User: An arginine stands on a strand in this site, with a methionine, a leucine and a phenylalanine nearby. It belongs to demethylmenaquinone methyltransferase from Actinomycetes. How does my 65-residue minibinder meet that surface?

Target: MFDQVSPRYDLINDVLTAGNDRLWRIATTRAVMPRSGMRILDLAAGTGTSSAALAAHGAQVVAADFSEGMLEEGRRRHAGNDLVEFVRADATALPFEDDGFDAATISYGLRNIDDPRRALAEMRRVVKPGGLVVIAEFSTPPSALVRGPYAFYGRHVLPRIAGLINREAAGAYRYLTESIEAWPAQEELAAWLREAGLECVAYRNLTFGIVALHRGFVPREPKPAAKKPASAKKPAAAKPSAGGPR

Starting binder: MRRVVYRLPPGLSPESRAFAFSTLDFLDSPQTPEQRAAIVARIRAHLGMSDEEVEAFIEENLRAQ

Reply: That arginine is target R215. From the binder's first helix, S22 and T23 hydrogen-bond to it and F26 rests against it. Target R30, R35 and R204 add more positive charge, while the binder's second helix lies over target C200. All structures and binding changes here are computational predictions, not observations. Each design is compared with the parent sequence, meaning the best binder so far.

User: Binder Q35, in the second helix, only grazes target R194. True or false: Q35K strengthens predicted binding.

Reply: False; predicted binding is essentially unchanged, and the parent sequence stays. The lysine brushes target Y203, and binder D25 gains packing against target R30. Neither side chain at position 35 seems engaged enough to matter much.

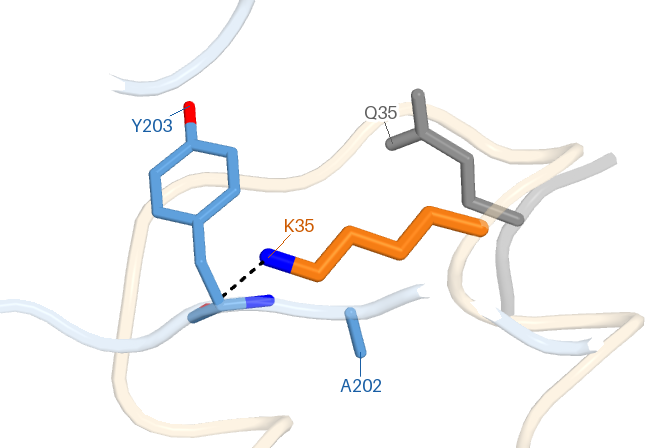
Q35K near target A202 and Y203, with the old side chain gray, the new one orange and target residues blue. In every panel, a dashed line is a polar contact in that particular model; the discussion ignores those that don't recur across predictions.

User: Binder A38, also in the second helix, lightly touches target C200. Is it correct to say that A38F outperforms the parent sequence in modelled binding?

Reply: Incorrect; it is predicted to underperform and is dropped. No reliable bound arrangement emerges, so the reason is uncertain, but a phenyl ring may need more room than the alanine leaves.

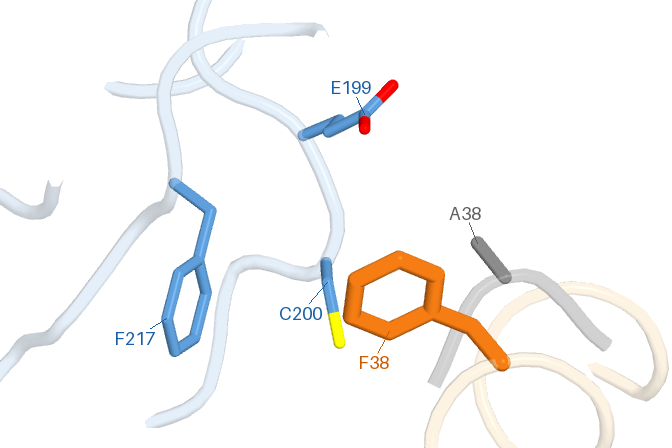
A38F beside target E199, C200 and F217.

User: Binder F26 nestles among target A31, A202, Y203, R204, L213 and R215. Would F26W strengthen the predicted grip?

Reply: No, it weakens the predicted grip, so F26 stays. The design cannot be placed with confidence. A pocket that accommodates phenylalanine may be too tight for tryptophan's double ring.

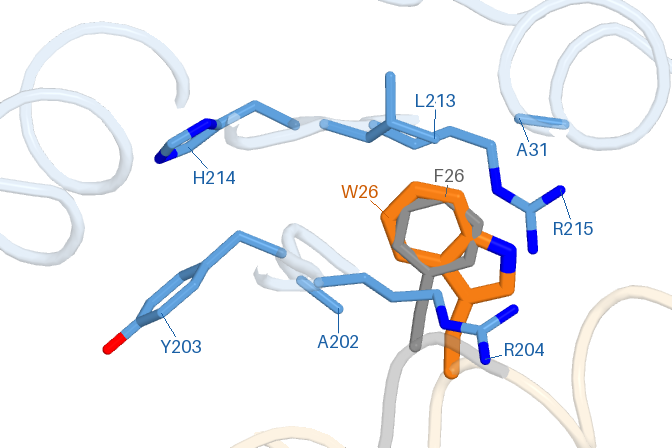
F26W among target A31, Y203, L213 and R215.

User: F26Y alters the same pocket residue, while D28W replaces a first-helix aspartate that skims target R204. True or false: together they would boost computed affinity.

Reply: False; computed affinity goes down, and neither is kept. The bound geometry is uncertain. Burying tyrosine's hydroxyl without a partner could be costly, but the bulky tryptophan could also be responsible.

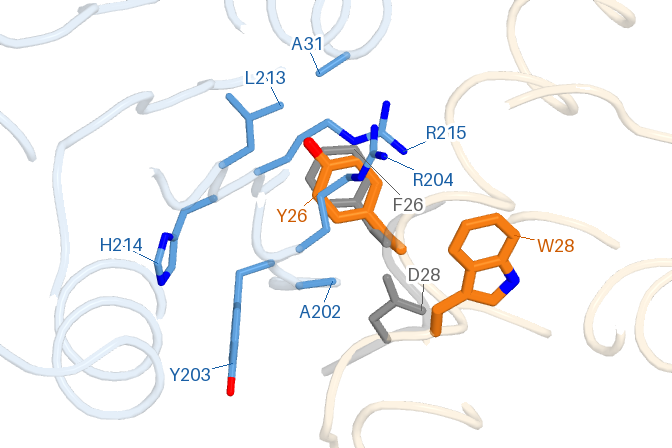
F26Y and D28W with target A31, R204, L213 and R215.

User: In the first helix, binder F21 hardly reaches target R30, and binder T23 hydrogen-bonds to target R215. Does the design with F21I and T23D enhance predicted binding?

Reply: Yes, it greatly enhances predicted binding and becomes the parent sequence. Binder I21 packs against target R30, and binder D23 forms a salt bridge with target R215. The backbone of binder V4 now hydrogen-bonds to target R30, and binder M1 and A18 meet target L23 and M33 respectively, though binder S22 loses its bond to the target backbone. A carboxylate plausibly suits arginine better than a neutral hydroxyl does, but this design alone cannot divide the credit.

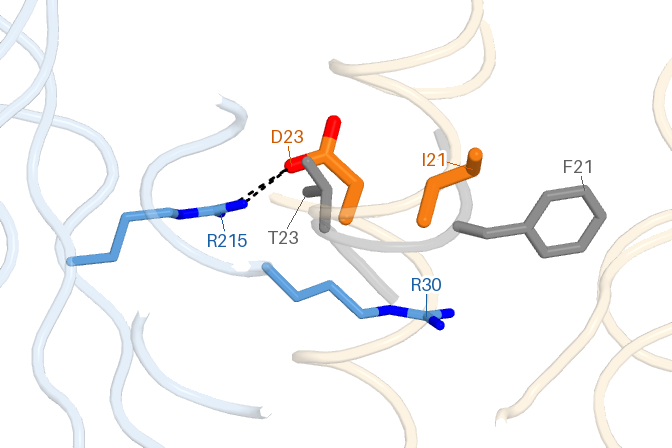
T23D and F21I with target R30 and R215.

User: Binder P14, in the first helix, grazes target R35. Binder R42, in the second, lies against target C200 and F217, close to the like charge of target R215. Is predicted binding preserved, improved, or reduced following P14E and R42W?

Reply: Preserved, by the prediction, so the parent sequence stands. Binder E14 rests on target R35, and binder W42 keeps only the contact with target C200. Relief of charge repulsion may be offset by lost packing.

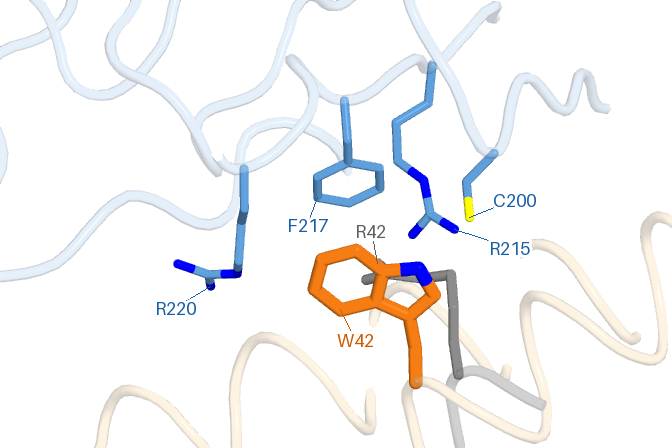
R42W near target C200, R215, F217 and R220.

User: Binder D25, in the first helix, leans on target R30 and R204 and forms a salt bridge with the former. True or false: D25G strengthens modelled binding.

Reply: True, modelled binding improves, and G25 is carried forward. The salt bridge goes, but the glycine backbone hydrogen-bonds to target R204, and binder S22 gains packing and a hydrogen bond with target A31. Removing the side chain probably lets the helix settle closer, outweighing glycine's usual cost to helix stability.

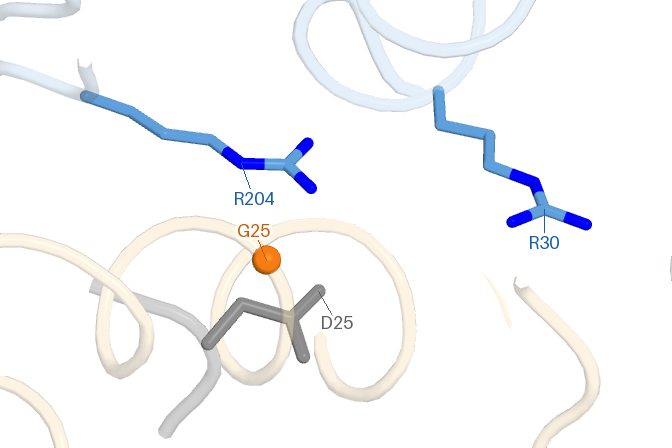
D25G beside target R30 and R204.

User: Along that helix, binder F19 contacts target M33 and F217, while binder D28 just brushes target R204. Is it correct to say that F19A with D28R outperforms the parent sequence in predicted binding?

Reply: Correct; it is predicted to do better, and both substitutions are kept. Binder A19 still touches target M33, and binder Q31 regains a hydrogen bond to the backbone of target Y203 that was lost with D25G. Binder R28 sits near target R204, a pairing of like charges that does not explain a gain. The smaller alanine may help the helix seat, but neither substitution is isolated.

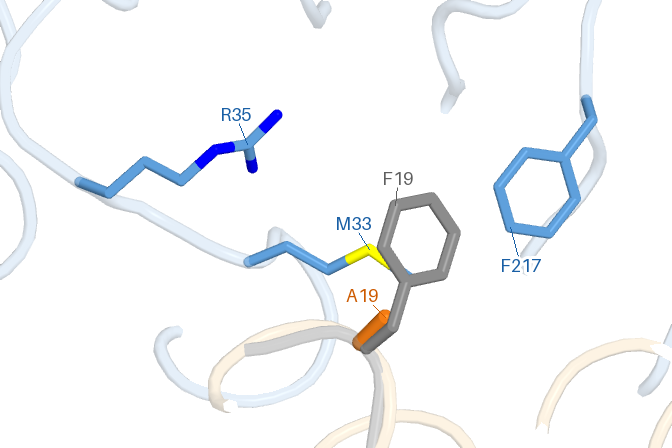
F19A near target M33, R35 and F217.

User: Would Q31R, replacing that binder loop glutamine bonded to target Y203, strengthen the expected grip?

Reply: No, the expected grip weakens, and Q31 stays. The arginine finds no lasting partner on the target. Losing the hydrogen bond is a likely cause, perhaps compounded by extra positive charge near an arginine-rich surface.

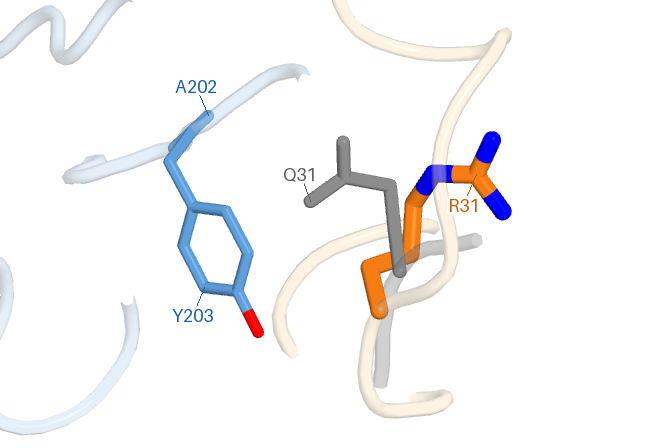
Q31R beside target A202 and Y203.

User: Binder D23 makes the salt bridge to target R215. True or false: D23L would boost predicted affinity.

Reply: False; predicted affinity falls steeply, so D23 is retained. The model gives no dependable placement. Leucine is similar in size to aspartate but offers neither charge nor hydrogen bonds, which presumably leaves the arginine poorly satisfied.

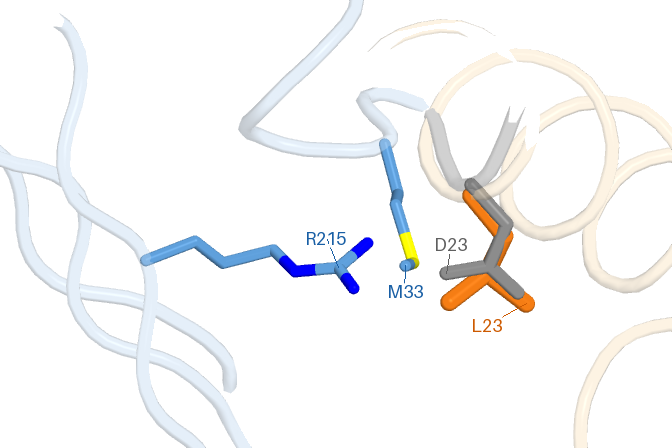
D23L near target M33 and R215.

User: Does D23T, returning that bridging aspartate to the starting threonine, enhance computed binding?

Reply: No, it sharply reduces computed binding and is set aside. Threonine hydrogen-bonds to target R215, but the binder shifts, and its V4 and I21 lose their hold on target R30. Since I21 is still present, this suggests that the charge at position 23 matters in its own right.

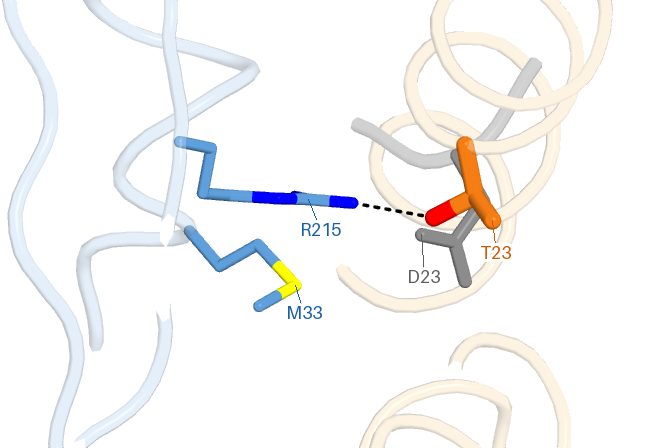
D23T with target M33 and R215.

User: Binder Y6, in a loop, makes glancing contact with target R30, and binder A19 rests on target M33. Is modelled binding preserved, improved, or reduced following Y6F and A19F?

Reply: Greatly reduced in the model, so neither is kept. The binder docks differently: its F6 has no stable contact, and its F19 takes the pocket around target L213 and R215 that binder F26 occupied. The starting binder carried F19 without this rearrangement, so the effect probably depends on the surrounding sequence, possibly including Y6F.

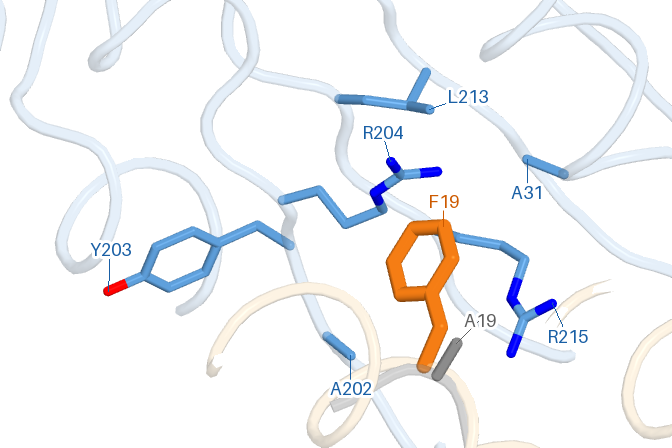
A19F with target A31, Y203, R204, L213 and R215.

User: Binder D23 pairs with target R215, while binder R42 lies near that arginine and against target F217. True or false: D23N with R42V strengthens predicted binding.

Reply: False; predicted binding gets much weaker, and the parent sequence holds. Binder N23 makes a hydrogen bond to target R215 in place of the salt bridge, and binder V42 scarcely reaches target M33. This fits the need for charge suggested by leucine and threonine, though lost packing on target F217 may contribute.

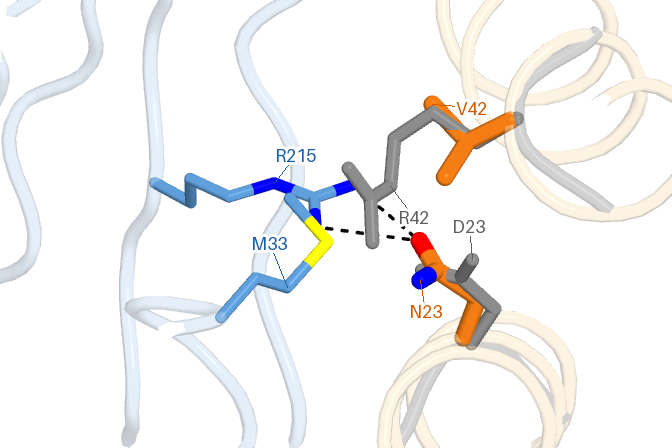
R42V and D23N near target M33 and R215.

User: Binder Y6 skims target R30, and binder Q35 lightly touches target E187, R194 and V201. Is it correct to say that Y6R with Q35H outperforms the parent sequence in computed binding?

Reply: Incorrect; it is computed to underperform by a wide margin and is dropped. Binder R6 has no settled contact, and binder H35 grazes target R194 and V201. Binder V4 loses its bond to target R30, and binder A19 leaves target M33. The faint original contacts hardly explain so large a loss. Both designs replacing Y6 fare poorly, so it may support the binder's own shape, but it is never changed alone.

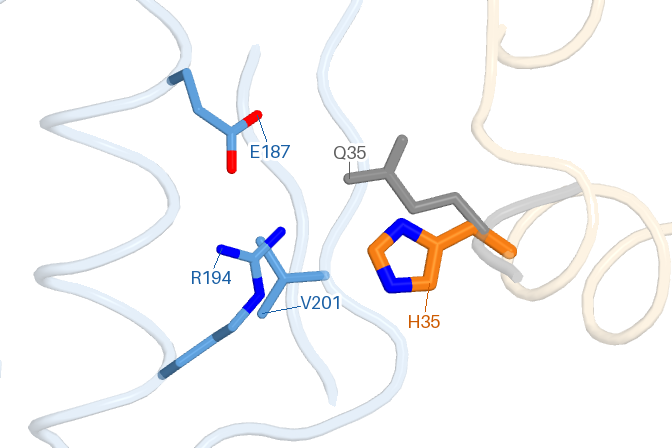
Q35H beside target E187, R194 and V201.

User: Binder F26 fills its pocket, while binder S29, in a loop, touches target R204 and hydrogen-bonds to the backbone of target N205. Would F26W with S29E strengthen the modelled grip?

Reply: No, the modelled grip is far weaker, and neither is adopted. No trustworthy complex emerges. Tryptophan was already unfavorable alone in an earlier parent sequence, so crowding is again plausible, and glutamate may also forfeit serine's hydrogen bond.

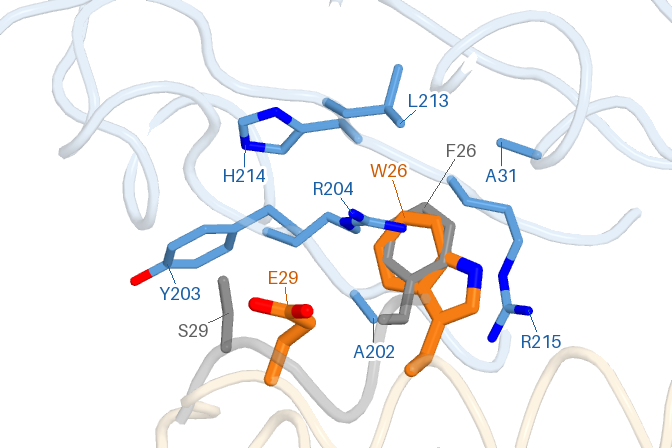
F26W and S29E with target A31, Y203, R204 and R215.

User: Binder G25 bonds to target R204 through its backbone. True or false: G25S would boost expected affinity.

Reply: False; expected affinity drops a long way, so glycine stays. The backbone bond survives, but binder A19 and S22 lose their packing on target M33 and A31 respectively. With both serine and aspartate ranking below glycine, even a small side chain seems to prop the helix away.

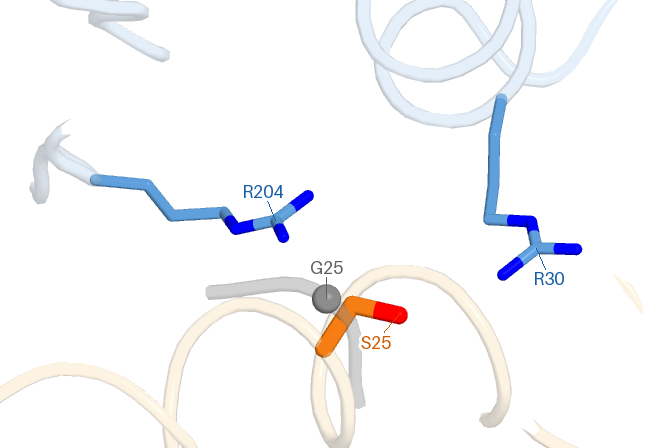
G25S beside target R30 and R204.

User: In the binder's loops, R3 sits near the like charge of target R30, and Q31 bonds to the backbone of target Y203. Does R3V with Q31L enhance predicted binding?

Reply: No, it reduces predicted binding, and the parent sequence remains. Binder V3 packs against target I26, but binder L31 only brushes target A202. Binder G25 loses its bond to target R204, and binder S29 switches its hydrogen bond from target N205 to Y203. As with Q31R, losing the glutamine may be the cost, masking any benefit from valine.

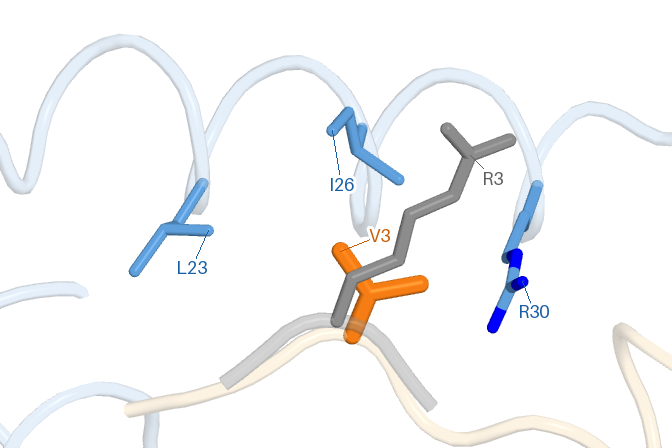
R3V near target L23, I26 and R30.

User: Which design ranks best overall?

Reply: The one carrying F19A, F21I, T23D, D25G and D28R. It is predicted to bind far better than the start, with a confidently modelled interface.

Final binder: MRRVVYRLPPGLSPESRAAAISDLGFLRSPQTPEQRAAIVARIRAHLGMSDEEVEAFIEENLRAQ

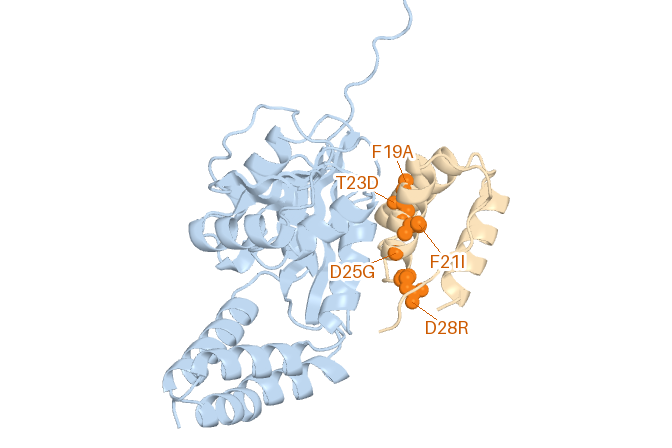
The final complex, with the target pale blue, the binder pale orange and side chains that differ from the start as orange spheres.

User: What does this target want from a binder?

Reply: The predictions favor a closely seated first helix, with aspartate at binder position 23 to pair with target R215, phenylalanine at 26 to fill the adjoining pocket, and glycine at 25 beside target R204. Binder S22, S29 and Q31 supply polar side chains that bond to the target's backbone. Binder I21 and A19 offer modest nonpolar groups to target R30 and M33, though each arrived with another substitution.

They disfavor a neutral residue at binder position 23, a side chain at 25, a larger ring at 26, bulk at 38 and replacing Q31, and more tentatively replacing Y6. Although the site is rich in arginine, the favored design sheds aspartates at 25 and 28, so negative charge appears to help where it is precisely placed, against target R215.